Mutating a minibinder against bacteriohemerythrin

The target is bacteriohemerythrin from Pseudomonadota.

Target sequence: MSKLDWNPARHALASGPMDDAHQEFLTLTNILAASDDEDEIRSLQQLLAHCEAHFAQEEFWMRESGIVGAENHQRDHEGVVSLLQSALSDLKRGQHGAGRELTESLGDWFQHHSSTMDAALAFQMQQFARSQPPESIPSIG

Starting binder sequence: SSEEEEEIRRLLDELEELIARAKAKMLEGKEGELAELLEEIVELANKLLAKAEGMPDVMKDKVQSYAQGAQALVQAFEEALQ

Predicted structure:
Amino acid sequence: MSKLDWNPARHALASGPMDDAHQEFLTLTNILAASDDEDEIRSLQQLLAHCEAHFAQEEFWMRESGIVGAENHQRDHEGVVSLLQSALSDLKRGQHGAGRELTESLGDWFQHHSSTMDAALAFQMQQFARSQPPESIPSIG
Amino acid sequence: SSEEEEEIRRLLDELEELIARAKAKMLEGKEGELAELLEEIVELANKLLAKAEGMPDVMKDKVQSYAQGAQALVQAFEEALQ
């Protein structure tokens, strides 16, 4: 399960919020992989909710940074959400293991997706931030 | 065939290796070596797409995703090299 263990040399993108979200993705995927039938639905729901929130955050960053290829990146996200939703439906119909069976392919997907599309996004966010004037200090509120 | 499938899996592993090397060169600031690696990545991605044309949809979709990810990384790095 080396692809599901956080490894800074392979996985870190030098974006704190993105690296945090990716660590949580791996944690939740491992929890799902280790779940029994009683916990499988809850574990899958937690992973799906995290993916939805994290992908929405990345899509916001894509819009702000103006990265080219955002449509393909978003489509890749939609594919994962669709797989998780389908597995959740299967579990609710009593097909135990439908979520656990996804965890190996999710690890393969994460390894490639994070090392390419997310790395490009993290890099573009860094370049975009360098081209922006300093923002005002927020008011105390 | 299973022989073509194994060849595609080997080439996907090679693509990931080239991507890892390109990311390392970007961090080290070795622009000339990076540009050569980016060309190799594009060539391998195109080769993979061509080999996948005769494969089942599951394999074609996988190769498409890998190639699109590689191309996104190459584009971002090439823009930084200008």

Every structure and every outcome here comes from computational prediction, and none has been measured in an experiment.

The first mutant changes binder leucine 73 to asparagine, and the result is a large predicted loss. In the starting design, Leu73 on the binder's third helix rests against target Ala119 and Ala120. With asparagine there, the binder cannot be placed on the target with confidence. The two side chains are similar in size, so the likely problem is a polar amide facing methyl groups that cannot hydrogen bond with it. The starting design remains the current lead.

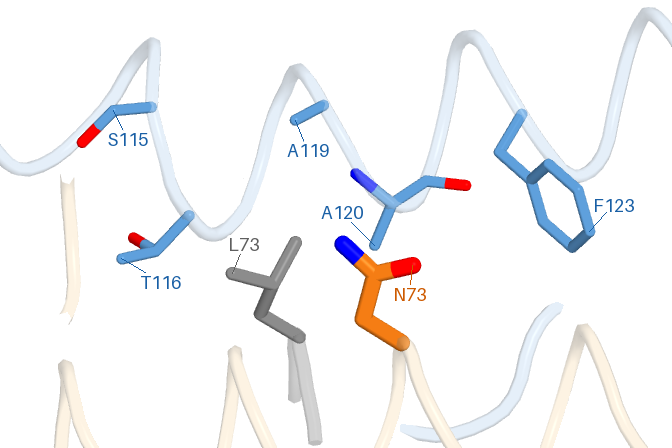
Leucine 73 to asparagine, with the old side chain in gray, the new one in orange and target residues, including Ala119 and Ala120, in blue. Dashes in these pictures mark polar contacts in a single prediction; the discussion ignores those that don't recur across predictions.

Mutating glutamate 79 to lysine, also on the third helix, leaves the prediction about level. Glu79 only grazes target Val68 and Gln124, and the lysine is just as loosely associated with target Gly66 and Gln124. A residue so lightly engaged can apparently reverse its charge at little cost. The mutation is not kept.

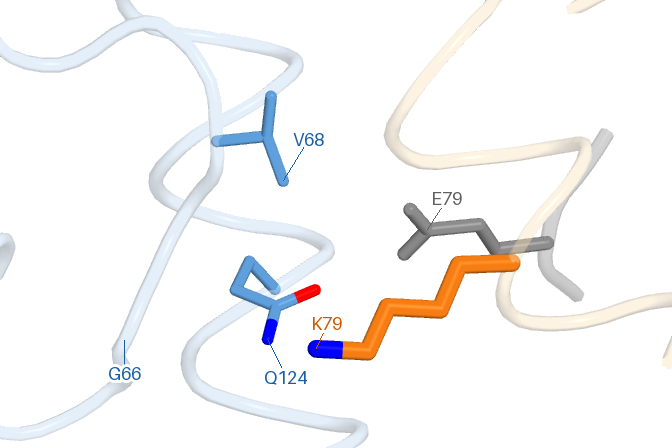
Glutamate 79 to lysine, near target Gly66, Val68 and Gln124.

A double mutant, tyrosine 66 to arginine with alanine 76 to tyrosine, gives a large predicted loss. Both sites are on the third helix. In the current lead, Tyr66 lies against target His112 and makes a backbone hydrogen bond to it, while Ala76 meets target Ala120. The mutant has no reliable docked arrangement. Tyrosine may be too bulky for position 76, or the ring at 66 may be missed, and the two effects cannot be separated here.

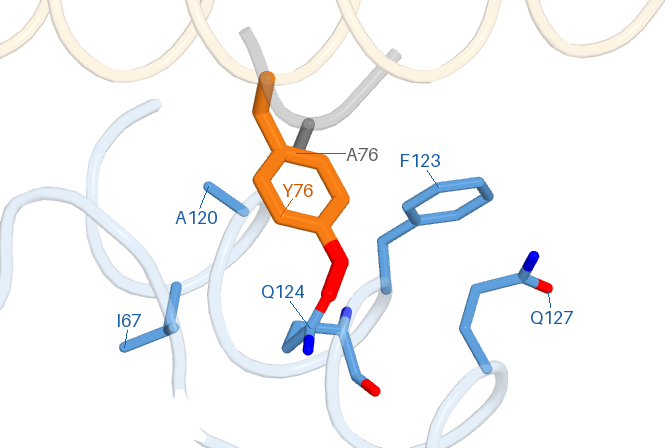
Alanine 76 to tyrosine, among target Ile67, Ala120, Phe123 and Gln124.

On the first helix, lysine 23 to serine produces a large predicted loss. Lys23 makes only glancing contact with target Arg10 and Ser115, yet the serine mutant yields no trustworthy complex. Such light contacts do not explain an effect of this size. Lysine stays.

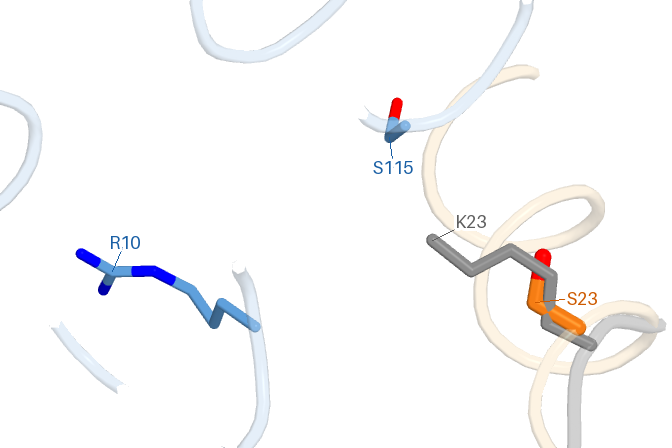
Lysine 23 to serine, with the mutant laid onto the earlier design's pose beside target Arg10 and Ser115.

Glutamate 16 to asparagine, together with alanine 72 to glutamine, makes no appreciable difference to the prediction. On the first helix, Glu16 only skims target Gln111 and His112, whereas Asn16 hydrogen bonds to His112. On the third, Ala72 is at the edge of contact with target Ala120, whereas Gln72 settles against target Gly69. Binder Ala76 also picks up target Gln124. The added contacts bring no net benefit, and neither mutation is carried forward.

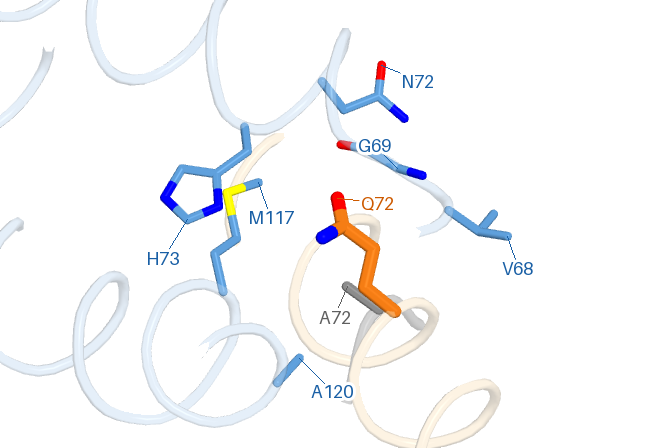
Alanine 72 to glutamine, with target Gly69, Asn72 and Ala120 among the residues around it.

Alanine 72 to asparagine, made alone, is a predicted gain. In place of alanine's faint contact with target Ala120, the asparagine sits against target Gly69 and hydrogen bonds both to its backbone and to the target's own Asn72. Binder Ala76 again reaches target Gln124. Gly69 lies in a loop, where backbone groups are often free to take a partner, and a short amide seems well placed to supply one. This mutant becomes the current lead.

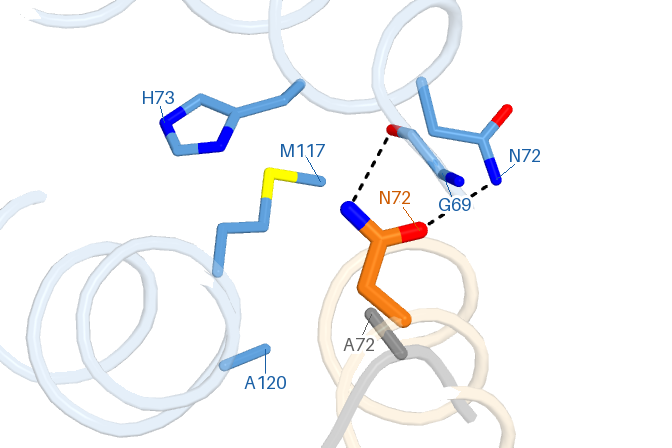
Alanine 72 to asparagine, shown with target Gly69, Asn72, Met117 and Ala120.

Adding leucine 12 to phenylalanine and alanine 76 to valine brings a large predicted gain. Leu12, on the first helix, has no consistent target contact, but Phe12 leans on target His112. Ala76 touches target Ala120 and Gln124, while Val76 nestles among target Ile67, Ala120 and Phe123. An aromatic ring suits a histidine neighbor and a branched aliphatic group suits a nonpolar patch, so either mutation or both could be responsible.

The surrounding contacts shift too. Binder Tyr66 gains target Thr116, binder Glu79 comes to rest on target Val68, and binder Asn72 moves its hydrogen bond from the backbone of target Gly69 to that of Val68. Binder Ile19 and Gln68 let go of target Thr116 and Asn72, respectively. Both mutations join Asn72 in the current lead.

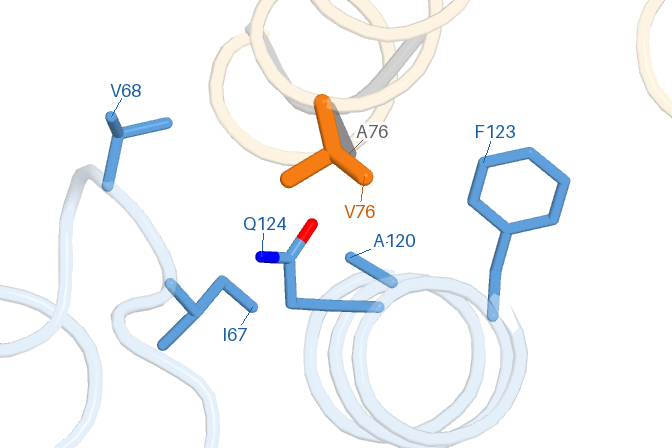
Alanine 76 to valine, surrounded by target Ile67, Val68, Ala120 and Phe123.

A predicted loss follows from tyrosine 66 to arginine paired with alanine 70 to asparagine, both on the third helix. Tyr66 spans target His112 and Thr116, and arginine keeps only His112. Ala70 scarcely reaches target Thr116, while Asn70 hydrogen bonds to target His112, which binder Phe12 no longer touches. Binder Asn72 switches its hydrogen bond from the backbone of target Val68 back to Gly69, and lies against Gly69 and target Met117. The new polar contact may be a poor exchange for aromatic packing around the histidine, although neither mutation is tested alone.

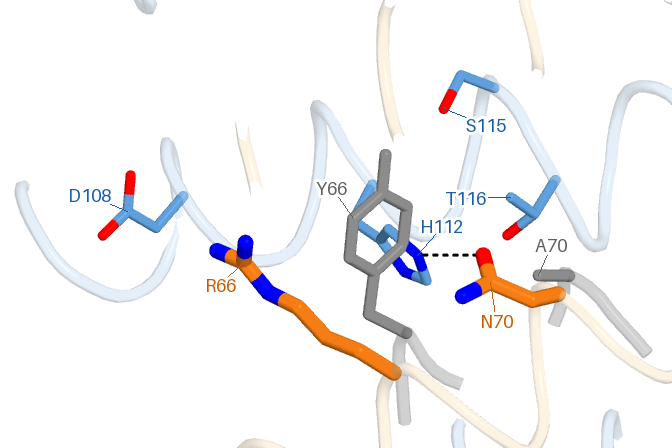
Tyrosine 66 to arginine and alanine 70 to asparagine, facing target Asp108, His112, Ser115 and Thr116.

Changing asparagine 72 to lysine and leucine 73 to phenylalanine leads to a large predicted loss. In the current lead, these neighbors provide the hydrogen bond to the backbone of target Val68 and the nonpolar contact with target Ala119 and Ala120. With both replaced, the binder's placement becomes uncertain. Lysine may be too long to reproduce the amide's geometry, and a rigid ring may not fit where leucine does.

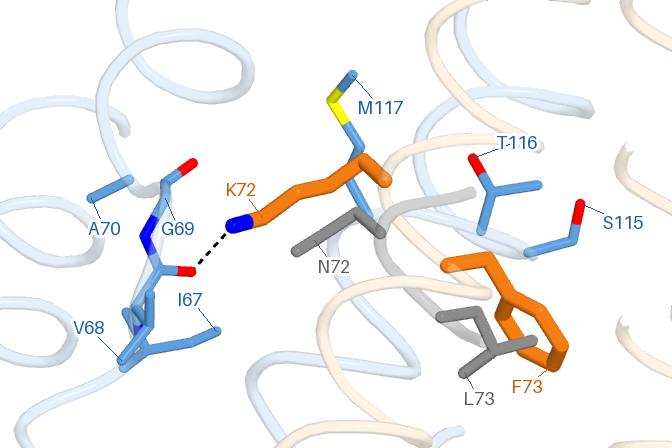
Asparagine 72 to lysine and leucine 73 to phenylalanine, near target Val68, Gly69, Thr116 and Met117.

Glutamate 16 to arginine comes out as a large predicted loss. Glu16 brushes target Gln111, and Arg16 instead brushes target Arg10. Binder Lys23 loses the hydrogen bond that it makes to the backbone of target Ser115 in the current lead. One possible reading is that a new positive charge near a target arginine unsettles the first helix, though the direct contact is slight.

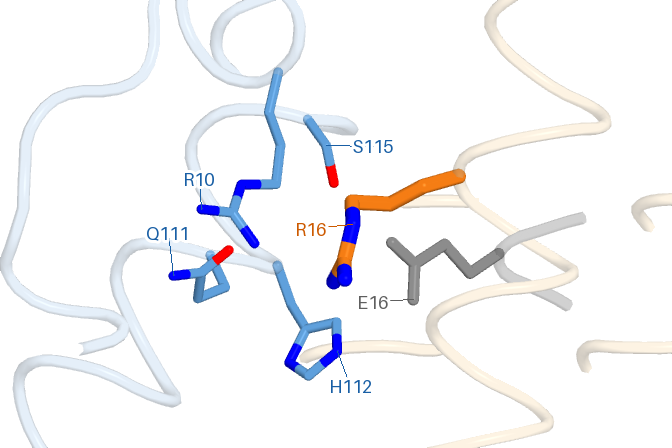
Glutamate 16 to arginine, with target Arg10, Gln111, His112 and Ser115.

The single mutation tyrosine 66 to leucine registers a predicted loss. Leucine holds on to target His112 but not Thr116, and a new hydrogen bond from binder Glu16 to target His112 does not make up the difference. Hydrophobic character alone seems insufficient here, perhaps because it takes tyrosine's longer, flatter side chain to cover this stretch of the target helix.

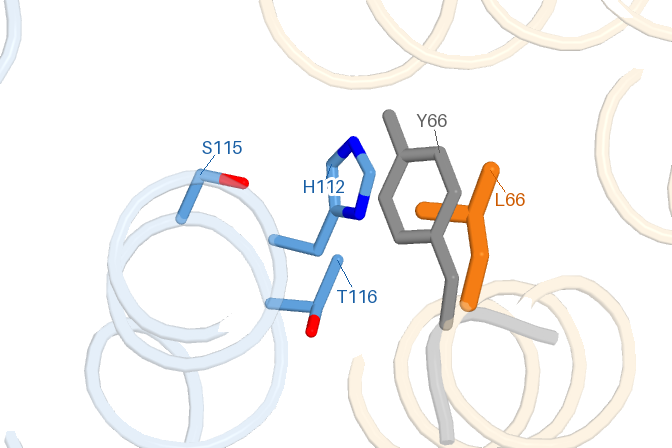
Tyrosine 66 to leucine, beside target His112, Ser115 and Thr116.

With leucine 73 to aspartate, the predicted loss is large. The binder adopts a different pose, in which Asp73 hydrogen bonds to target His112 and lies against His112 and Thr116, replacing leucine's contact with target Ala119 and Ala120. Burying a carboxylate against alanines is costly, which may drive the rearrangement. Together with the earlier asparagine mutant, this points to a need for a nonpolar side chain at 73.

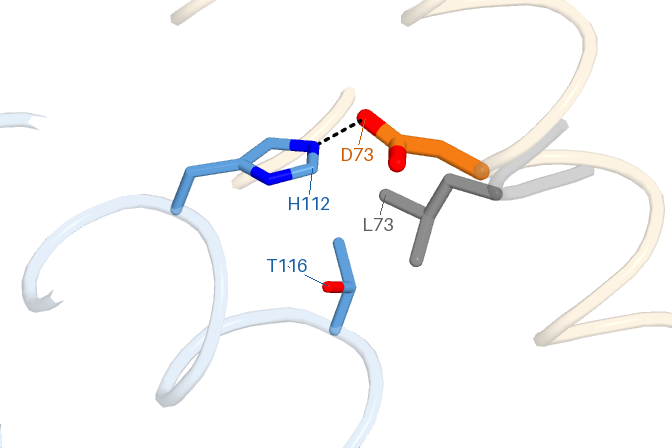
Leucine 73 to aspartate, with the old binder laid onto the new pose near target His112 and Thr116.

Mutating tyrosine 66 to aspartate results in a predicted loss. Asp66 still touches target His112 and makes a backbone hydrogen bond to it, but it gives up target Thr116 and brings its negative charge close to target Asp76. The current lead's salt bridge between binder Lys62 and target Asp108 disappears, as do the contacts of binder Asn72 and Glu79 with target Val68. Charge repulsion and the missing ring plausibly both contribute.

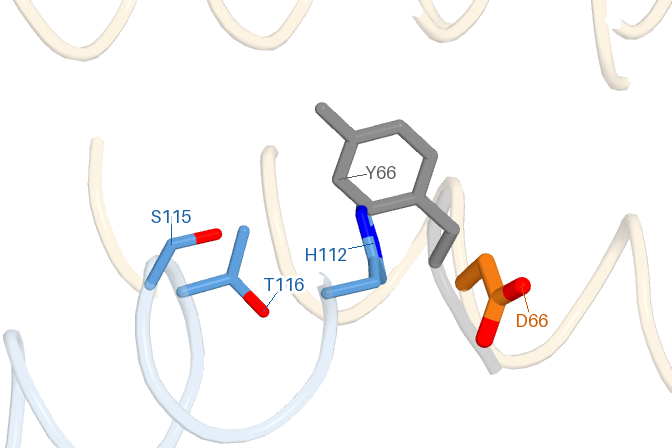
Tyrosine 66 to aspartate, opposite target His112, Ser115 and Thr116.

Toward the end of the third helix, glutamine 75 to histidine plus glutamate 79 to phenylalanine amounts to a predicted loss. His75 presses against target Val68, which Gln75 only grazes, but Phe79 abandons glutamate's contact with Val68 and finds no steady partner. Binder Glu16 gains target Gln111, while binder Lys62 loses its salt bridge and binder Val76 loses target Ala120. The cost may lie in these more distant changes, and it cannot be assigned to either mutation.

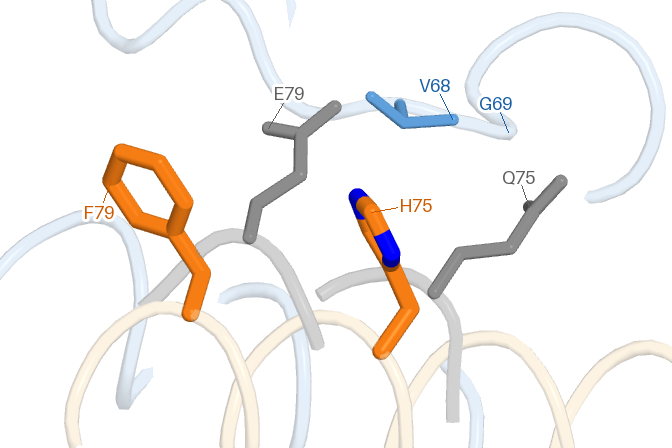
Glutamine 75 to histidine and glutamate 79 to phenylalanine, next to target Val68 and Gly69.

Combining tyrosine 66 to glutamine with glutamate 79 to histidine causes a large predicted loss. Gln66 stays against target His112 and makes a backbone hydrogen bond to it, but no longer meets target Thr116. His79 contacts target Val68, as glutamate does. The missing Thr116 contact echoes the other replacements of Tyr66 in this lead, but the contacts do not show why the drop is so steep.

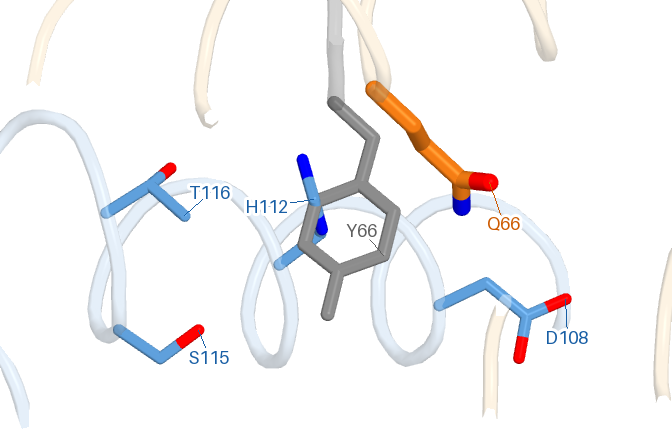
Tyrosine 66 to glutamine, with target Asp108, His112, Ser115 and Thr116.

The mutant carrying tyrosine 66 to proline and phenylalanine 77 to leucine shows a large predicted loss. Pro66 retains target His112 without Thr116, and Leu77, further along the third helix, keeps phenylalanine's contact with target Phe123. Binder Lys23 shifts its hydrogen bond from the backbone of target Ser115 to that of Arg10, and binder Ile19 moves against Ser115. Binder Lys62 and Glu79 lose target Asp108 and Val68, respectively. Proline lacks the backbone amide hydrogen that a helix relies on and may distort this one, though the smaller residue at 77 could also matter.

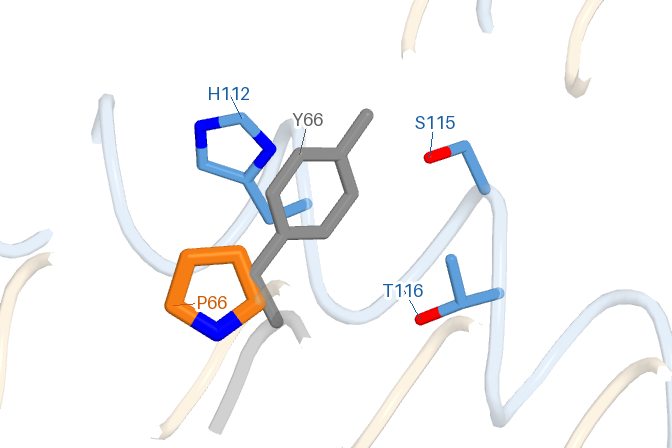
Tyrosine 66 to proline, alongside target His112, Ser115 and Thr116.

Reverting phenylalanine 12 to leucine while changing glutamine 68 to aspartate incurs a large predicted loss. Leu12 gives up target His112 and has no lasting contact. On the third helix, Asp68 remains on the fringe of target Asn72 and Met117, just like Gln68. Binder Lys62, Tyr66 and Glu79 lose target Asp108, Thr116 and Val68, respectively. This is consistent with Phe12 helping to seat the binder, but the added charge at 68 could share the blame.

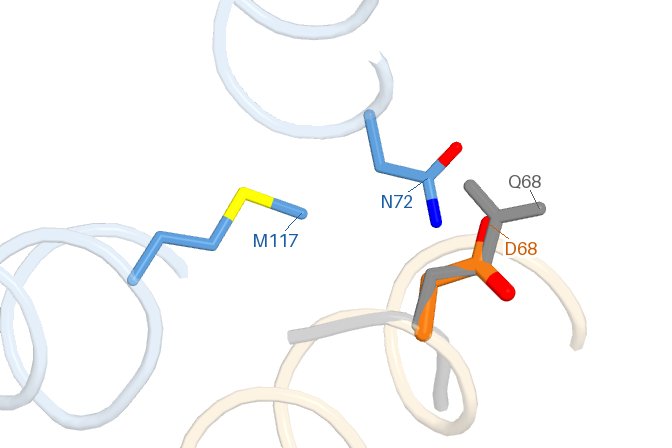
Glutamine 68 to aspartate, near target Asn72 and Met117.

Alanine 80 to histidine is essentially neutral in the prediction. Like the alanine, His80 touches target Phe123, and it adds a hydrogen bond to target Gln127. This site near the binder's C-terminus appears to have room for a larger residue, and a hydrogen bond there may be worth little if water competes for it. The mutation is not adopted.

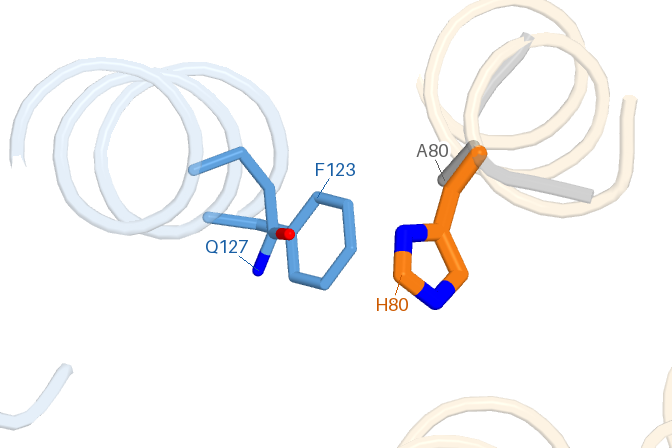
Alanine 80 to histidine, with target Phe123 and Gln127.

The best design overall carries leucine 12 to phenylalanine, alanine 72 to asparagine and alanine 76 to valine. It represents a large predicted gain over the start, and its interface is modelled with confidence.

Final binder sequence: SSEEEEEIRRLFDELEELIARAKAKMLEGKEGELAELLEEIVELANKLLAKAEGMPDVMKDKVQSYAQGAQNLVQVFEEALQ

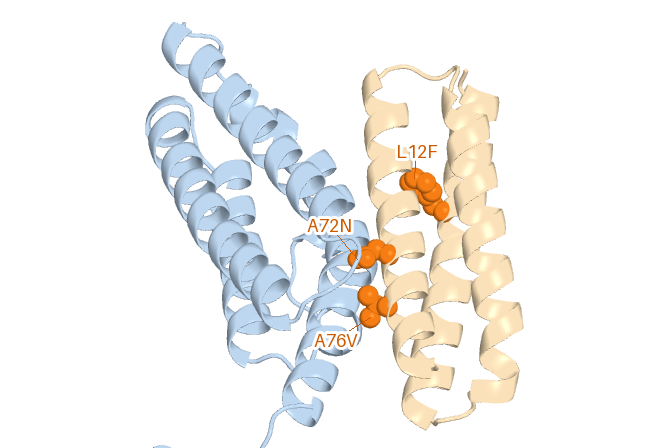
The whole final complex, with the target in pale blue, the binder in pale orange and the side chains that differ from the start as orange spheres.

Against this target, the predictions favor a nonpolar face on the binder's third helix. Leu73 covers target Ala119 and Ala120, Val76 fits among target Ile67, Ala120 and Phe123, and Phe77 and Ala80 join Met26 from the first helix around target Phe123. They also favor aromatic side chains at target His112, supplied by binder Phe12 and by Tyr66, which reaches target Thr116 as well. The gain from Phe12 and Val76 is established only for the pair.

Among the polar positions, the predictions favor a short amide at binder 72 that can hydrogen bond to the target's loop backbone at Val68 or Gly69, and lysine at binder 23, which reaches the backbone of target Ser115. The best design also pairs binder Lys62 with target Asp108 and binder Ser65 with target Asp76, though neither position is tested by mutation.

The predictions disfavor asparagine or aspartate at binder 73, serine at 23, arginine at 16 and every tested mutant that replaces Tyr66. Aromatic rings at 73 and 76 are suspect too, but appear only in double mutants. An extra hydrogen bond is no guarantee of a predicted gain, especially when it comes at the expense of existing packing.